The target is an ArnR1-like winged helix-turn-helix domain-containing protein from Parvarchaeum. Its site is mostly helical, with many nonpolar side chains and several charged ones.

Target sequence: MGFADSKKSINKLFLRDKPFLLLRTINESTQPVYATLLSKKIDCSYAYIVKLIKIMNKMDLIDFEVRDRKKIINLTQKGKKIFKILYELEH

Starting nanobody: QVQLVESGGGLVQPGGRLRLSCAASGFLFAFTNFQWYRQSPGTERELVAAITALVGDTDYGDSVKGRFTISRDNAKTTVYLEMNSLKPEDTATYYCSATLLSGQYWGRGTQVTVSS

Predicted structure:
Amino acid sequence: MGFADSKKSINKLFLRDKPFLLLRTINESTQPVYATLLSKKIDCSYAYIVKLIKIMNKMDLIDFEVRDRKKIINLTQKGKKIFKILYELEH
Amino acid sequence: QVQLVESGGGLVQPGGRLRLSCAASGFLFAFTNFQWYRQSPGTERELVAAITALVGDTDYGDSVKGRFTISRDNAKTTVYLEMNSLKPEDTATYYCSATLLSGQYWGRGTQVTVSS
């Protein structure tokens, strides 16, 4: 399989804006958001979601609230601002 | 406005090394996926390497695996391509590309020539 076919696969992977989708899912959810929900909704591995969450937490875009021995993921004020900027790029 | 400026190309002997840089501005760098492409005269542009936003996962074309390394520096808003063990067939114009929600953007390219 040539790189032209790999180009299509790579573009498919990288054209999916997983960080934006994650922020949008948290912002729009009416239910508590856990890492497992994000994995299912964004259609990517749990391991990938955990990596993304750790980075976003370090960037102060999300924080955690512990409930029933599980972490609920929330947007910080900075996270909401970044989401709004990214959302406006779609328009 | 989106700007991508490549640098670091040049003439190098087989087996040599080069480091390409892509200075980026006009968008949220940390949230952007980046790629390096190359094109030789008479051929179609081919994808060389890719790096994802935030996580920084990488992938490579088969012909460059183990020899090339893509990386990013969010503080400097710069993407790099480290090229080792260069071969004559690596001779091409190398382009930096950014994938945003609004589309894909390109730099002007930088020439890499591998010749004895």

All structures and outcomes here are computed predictions, not measurements. Numbering is sequential along each chain, and residues belong to the binder unless marked as the target's.

## Variant 1

What do Leu54Phe, Asp57Gly and Ser102Asp do to the starting design?

Result: The modelled interaction gets much weaker. Leu54 in CDR2 had nestled against target Pro19, Leu52, Ile55, Met56 and Met59. A phenyl ring may fit this patch poorly, but the variant has no reliable pose to inspect.

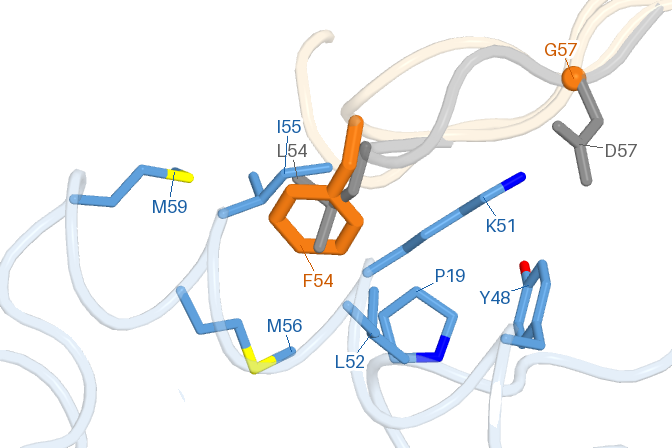
Leu54Phe and Asp57Gly overlaid on the earlier pose, with old side chains gray, new ones orange, and target residues, including Tyr48 and Ile55, blue. In every panel, a dashed line is a polar contact in that particular model; the discussion ignores those that don't recur across predictions.

## Variant 2

How do Asn33Arg, Ala53Ile and Leu54Asn fare?

Result: Predicted binding is far weaker, and the pose is uncertain. Asn33 in CDR1 had hydrogen-bonded to the backbone of target Phe14. Arginine may be too long there, and a polar amide at 54 probably suits its greasy surroundings badly.

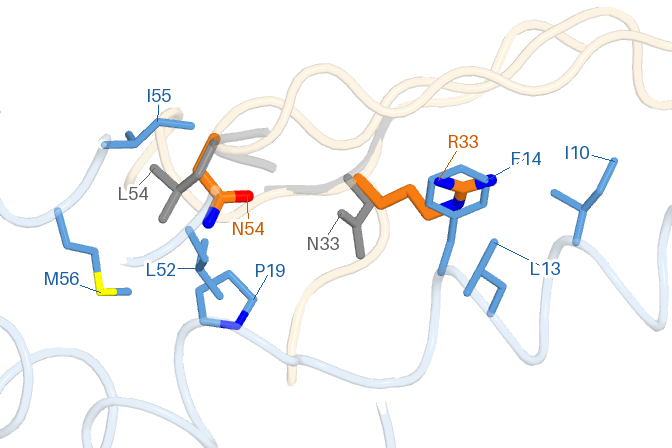
Leu54Asn and Asn33Arg overlaid on the earlier pose, near target Phe14 and Leu52.

## Variant 3

What follows from Leu101Val and Gln104Glu in CDR3?

Result: The modelled interaction weakens. Leu101 had rested against target Asp17, Phe20 and Glu90, while Gln104 had no lasting partner. Without a dependable pose, the cause stays open.

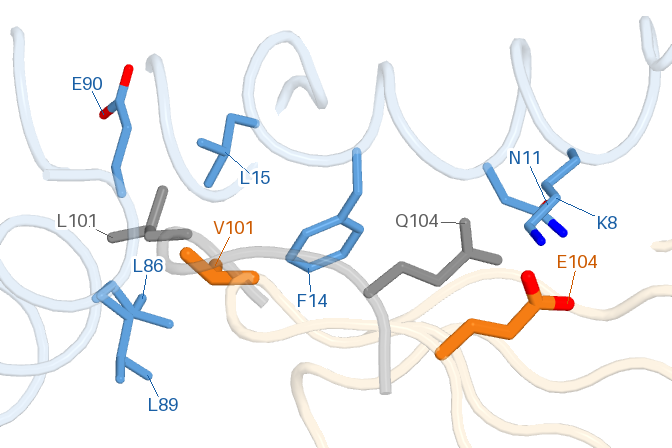
Leu101Val and Gln104Glu with target Phe14, Leu89 and Glu90.

## Variant 4

What if Gln104Glu comes with Thr99Ala?

Result: This pair also weakens predicted binding. Thr99 in CDR3 had only grazed target Phe14 and Leu15, and the variant cannot be placed reliably, so contacts explain little.

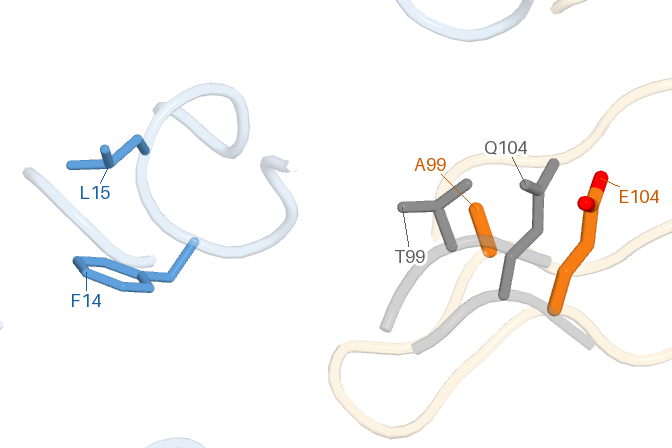
Gln104Glu and Thr99Ala with target Phe14 and Leu15.

## Variant 5

How does CDR2 respond to Thr52Ile and Asp57Pro?

Result: The modelled interaction becomes much weaker, with no trustworthy pose. Thr52 had leaned on target Phe14, which Asp57 brushed. Added bulk or proline's constrained backbone may distort the loop.

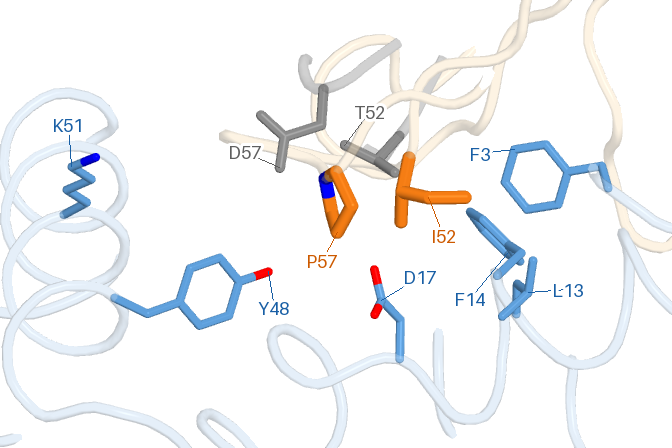
Thr52Ile and Asp57Pro near target Phe14, Tyr48 and Lys51.

## Variant 6

What happens with Ala30Leu, Phe31Thr and Ala50Gly?

Result: Predicted binding weakens sharply, leaving the placement unclear. Phe31 in CDR1 had sat among target Pro19, Leu23, Leu61, Ile82 and Leu86, and Ala50 had touched target Phe14. Smaller side chains probably leave these surfaces poorly covered.

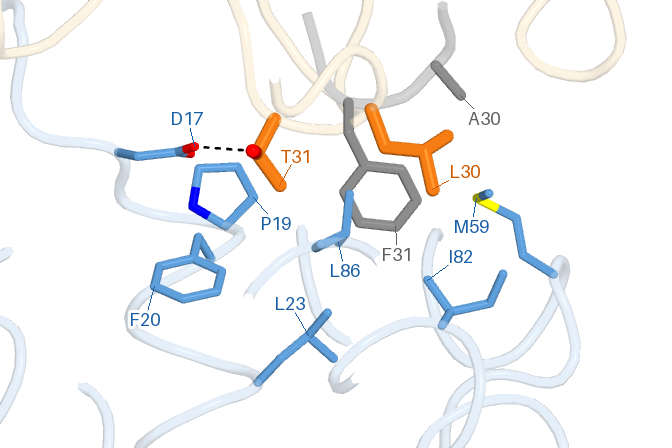
Phe31Thr and Ala30Leu near target Pro19, Met59 and Leu86.

## Variant 7

What comes of Asp57Glu, Gly103Arg and Gln104Glu?

Result: The modelled interaction gets much stronger, making this the current lead. In a shifted pose, Glu57, one carbon longer than the loosely engaged aspartate, forms a salt bridge with target Lys12 and touches target Leu15.

Two CDR3 positions gain steady partners: Arg103 hydrogen-bonds to the backbone of target Leu89, and Glu104 meets target Met1. Asp59 also gains bonds to the backbone of target Asn11 and Lys12. No single replacement can take the credit.

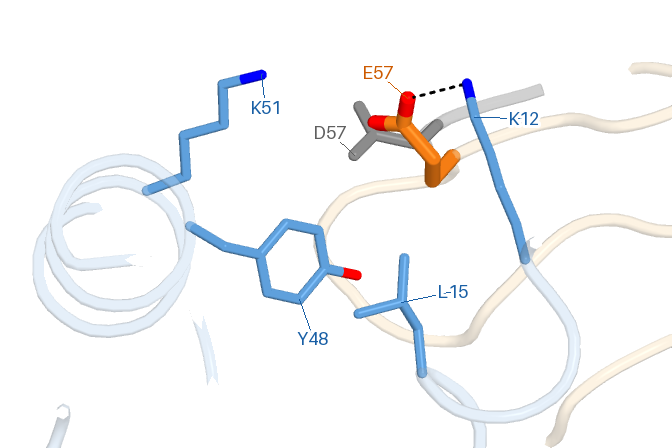
Asp57Glu with target Lys12, Leu15, Tyr48 and Lys51.

## Variant 8

How do Thr99Ser and Leu100Pro affect the current lead?

Result: Predicted binding is essentially unchanged, so neither is kept. Serine preserves threonine's hydroxyl and its hydrogen bond to target Arg16. Proline gives up most of leucine's contact with target Leu89, and Arg103 loses its bond there, at little apparent cost.

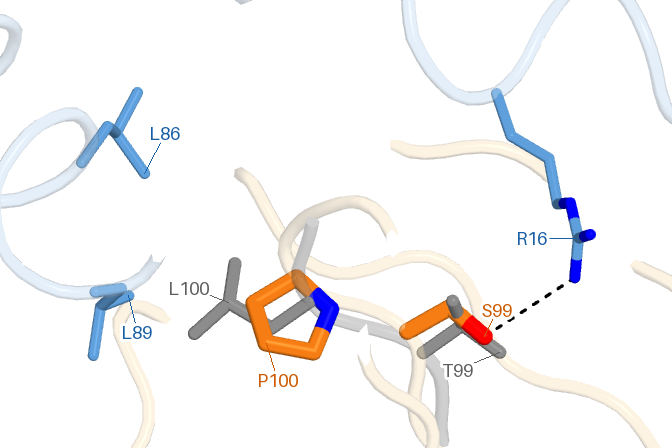
Leu100Pro and Thr99Ser near target Arg16, Leu86 and Leu89.

## Variant 9

What do Leu28Tyr, Leu100Tyr and Ser102Glu bring?

Result: A much weaker modelled interaction. Both tyrosines add contacts, but position 102 loses its hydrogen bonds to target Glu90, possibly through charge repulsion. The pose moves, and Glu57 no longer lies against target Lys12 and Leu15.

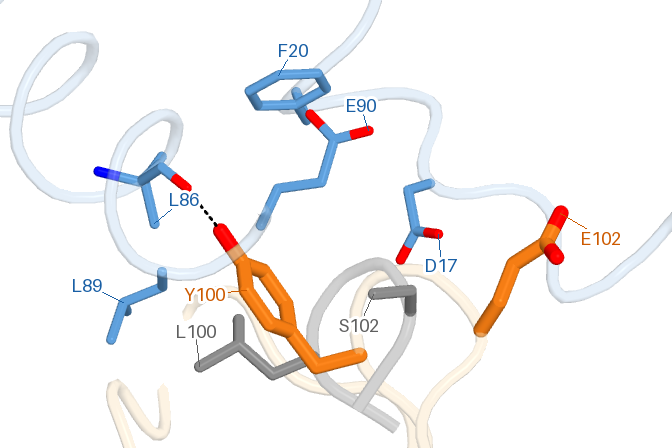
Leu100Tyr and Ser102Glu near target Asp17, Leu89 and Glu90.

## Variant 10

What about Thr99Val with Leu101Val?

Result: The modelled interaction strengthens, and both join the current lead. Val99 gives up the hydrogen bond to target Arg16, while Val101 keeps leucine's contacts with target Phe20, Leu86, Leu89 and Glu90. Thr58 gains a backbone bond to target Lys12, and Ser102 switches from target Glu90 to the backbone of target Leu89.

The gain may reflect subtly better seating of the loops. Leu101Val and Gln104Glu together weakened predicted binding in the starting design, so context appears to matter.

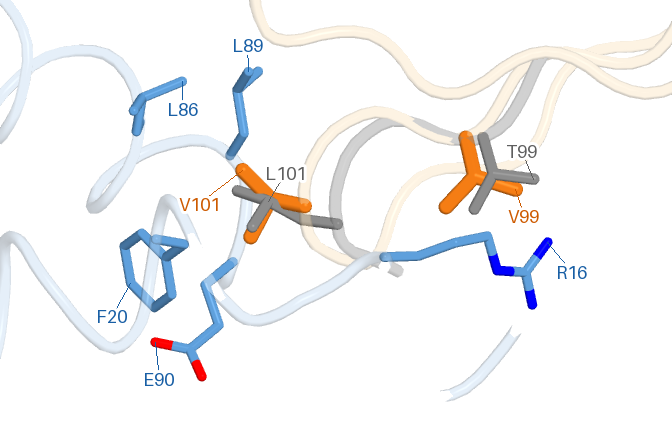
Leu101Val and Thr99Val near target Arg16, Phe20 and Leu89.

## Variant 11

How do Leu28Phe, Phe31Tyr and Glu57Ser compare with this lead?

Result: They make predicted binding far weaker. The pose shifts, and Tyr31 loses target Pro19, Leu23 and Met56, perhaps because its hydroxyl is hard to bury. Short, neutral Ser57 drops the salt bridge to target Lys12.

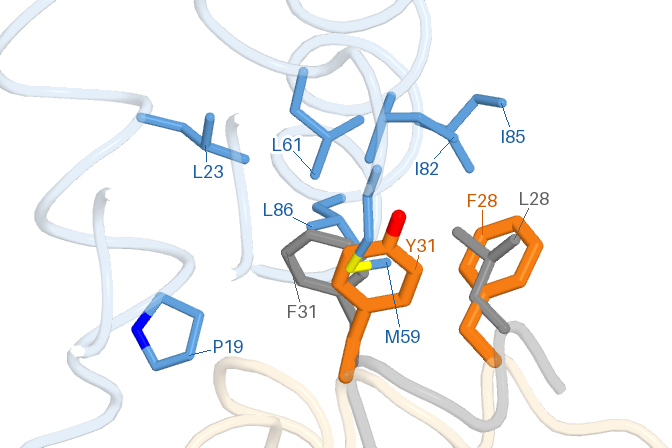
Phe31Tyr and Leu28Phe near target Leu23, Ile82 and Ile85.

## Variant 12

What is the effect of Phe31Leu, Leu54Asn and Ser102Met?

Result: The modelled interaction is much weaker, and no credible pose emerges. Phe31 and Leu54 had covered adjoining nonpolar patches sharing target Pro19 and Met56. Shrinking one residue and making the other polar plausibly undermines both.

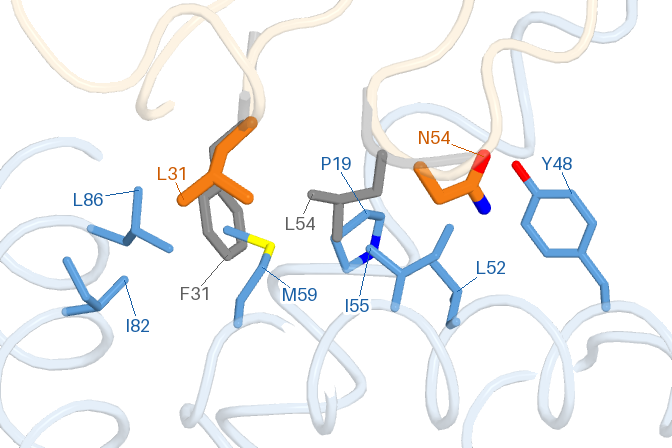
Phe31Leu and Leu54Asn overlaid on the earlier pose, near target Pro19 and Ile55.

## Variant 13

Where do Phe31Arg, Val55Phe and Glu57Tyr take the design?

Result: Predicted binding becomes far weaker, with the pose unresolved. Likely burdens include a charge in Phe31's nonpolar pocket and removal of the acid that paired with target Lys12.

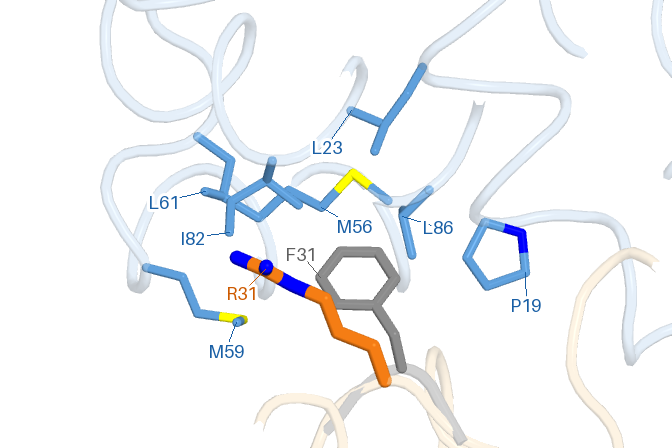
Phe31Arg overlaid on the earlier pose, among target Leu23, Leu61 and Ile82.

## Variant 14

Do Leu28Tyr and Leu54Ile change anything?

Result: The modelled interaction stays about level, and the current lead stands. Ile54 touches the same target residues as leucine, suggesting that a similarly sized aliphatic group serves. Tyr28 in CDR1 retains target Ile85 but loses target Leu86.

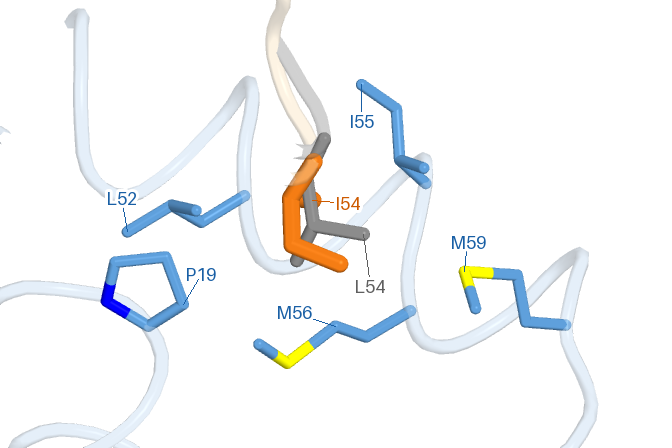
Leu54Ile among target Pro19, Leu52, Ile55, Met56 and Met59.

## Variant 15

How do Asn33Gln and Leu100Met perform?

Result: Predicted binding weakens greatly. Met100 still touches target Leu89, but Gln33 loses asparagine's hydrogen bond to the backbone of target Arg16. Gln35's bond to that arginine and Glu57's salt bridge also vanish, so the longer amide may upset a closely spaced polar network.

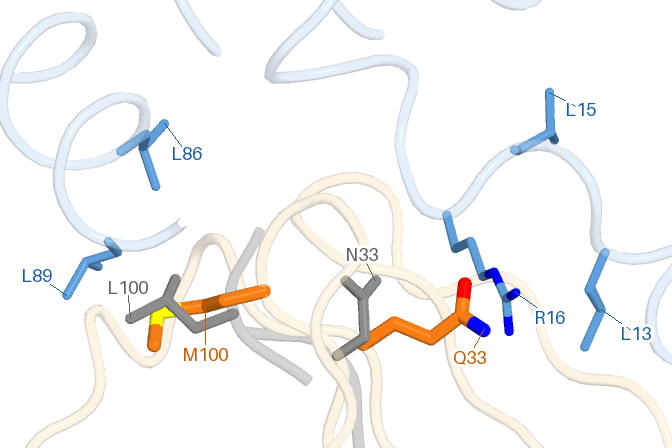
Asn33Gln and Leu100Met near target Arg16 and Leu89.

## Variant 16

What happens with Phe31Tyr, Ala53Pro and Ser102Lys?

Result: The modelled interaction gets weaker. Tyr31 again loses target Pro19, Leu23 and Met56, consistent with an unwelcome hydroxyl. Lys102 touches target Glu90 but lacks serine's bond to the backbone of target Leu89.

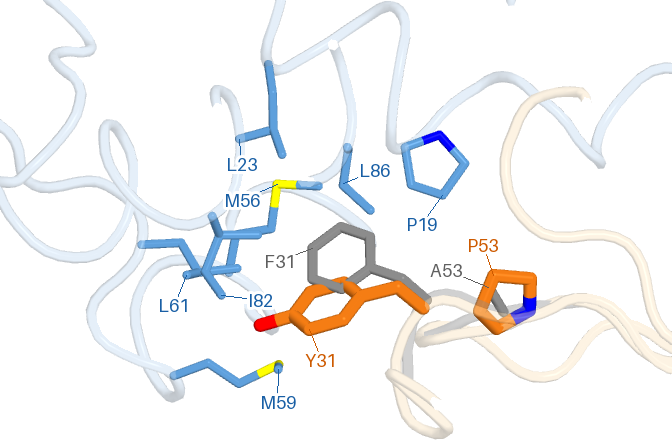
Phe31Tyr and Ala53Pro near target Pro19, Met59 and Leu61.

## Variant 17

What does pairing Phe31Ile with Val55Trp do?

Result: It greatly weakens predicted binding and leaves the pose in doubt. Val55 had fitted against target Tyr48, Lys51, Leu52 and Ile55. Tryptophan may crowd that helix, while isoleucine may underfill Phe31's pocket.

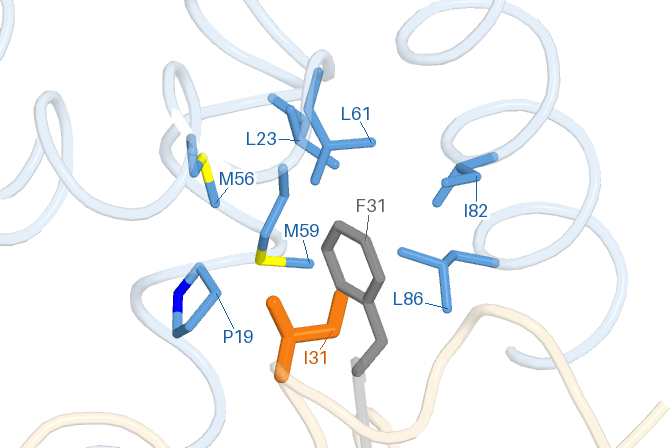
Phe31Ile overlaid on the earlier pose, among target Pro19, Leu23 and Ile82.

## Variant 18

How does CDR1 take Ala30Tyr and Asn33Leu?

Result: The modelled interaction is far weaker. Tyr30 makes fuller contact with target Met59, but Leu33, lacking an amide, loses the bond to the backbone of target Arg16. The pose shifts, and Gln35's hydrogen bond and Glu57's salt bridge disappear, as they did with Gln33.

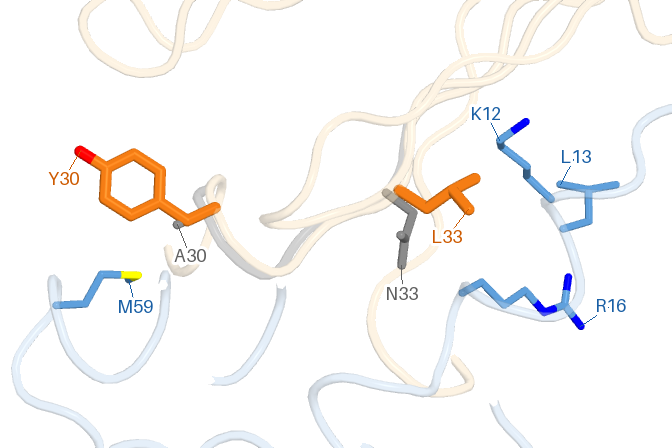
Asn33Leu and Ala30Tyr near target Lys12, Arg16 and Met59.

## Variant 19

What follows from Val55Tyr, Asp59Ile and Ser102Lys?

Result: Predicted binding weakens. Tyr55 loses valine's contacts with target Leu52 and Ile55. Ile59 cannot reproduce aspartate's hydrogen bonds to the backbone of target Asn11 and Lys12, and Lys102 again forfeits the bond to target Leu89. Any of these losses could contribute.

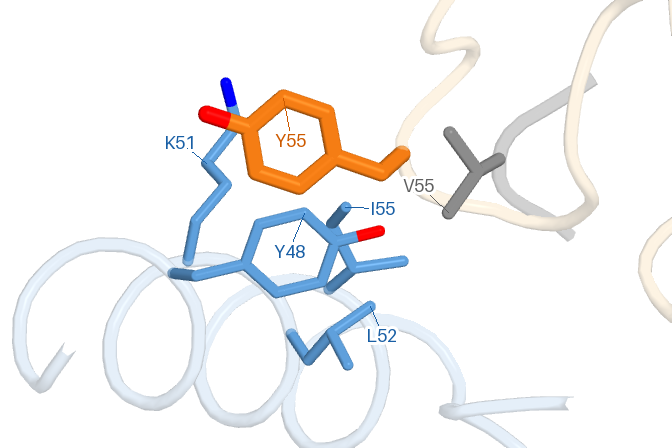
Val55Tyr beside target Tyr48, Lys51, Leu52 and Ile55.

## What the predictions favor

The best design overall is variant 10, carrying Asp57Glu, Thr99Val, Leu101Val, Gly103Arg and Gln104Glu. Its modelled interaction is much stronger than the starting design's.

Final sequence: QVQLVESGGGLVQPGGRLRLSCAASGFLFAFTNFQWYRQSPGTERELVAAITALVGETDYGDSVKGRFTISRDNAKTTVYLEMNSLKPEDTATYYCSAVLVSREYWGRGTQVTVSS

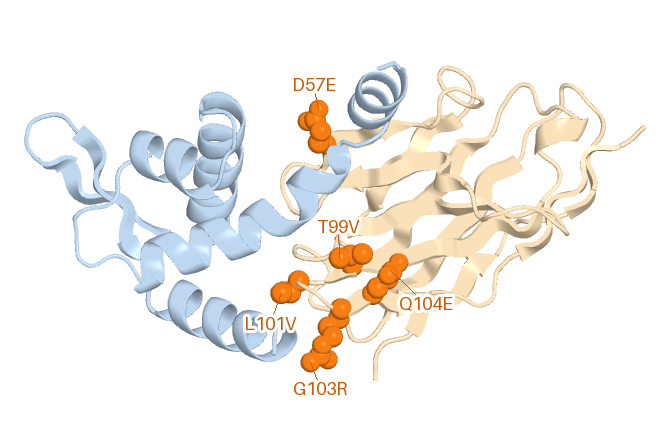
The final complex, with the target pale blue, the binder pale orange and side chains that differ from the start as orange spheres.

The predictions favor a closely fitted nonpolar core. This means phenylalanine at 31 among target Pro19, Leu23, Met56, Leu61, Ile82 and Leu86, with leucine or isoleucine at 54 and compact valine at 55 against target Leu52 and Ile55.

Around that core, they favor polar groups of suitable reach: Asn33 and Gln35 for target Arg16, Glu57 for target Lys12, and Asp59 for the nearby target backbone. In CDR3, Val101 supplies nonpolar contact, while Ser102 and Arg103 bond to the backbone of target Leu89. Positions 28, 99 and 100 appear more tolerant.

They disfavor replacing Phe31 or Asn33, even conservatively, as well as polar or aromatic residues at 54, aromatics at 55, and removing the acids at 57 and 59. Every variant combines replacements, so these preferences for single positions remain inferences.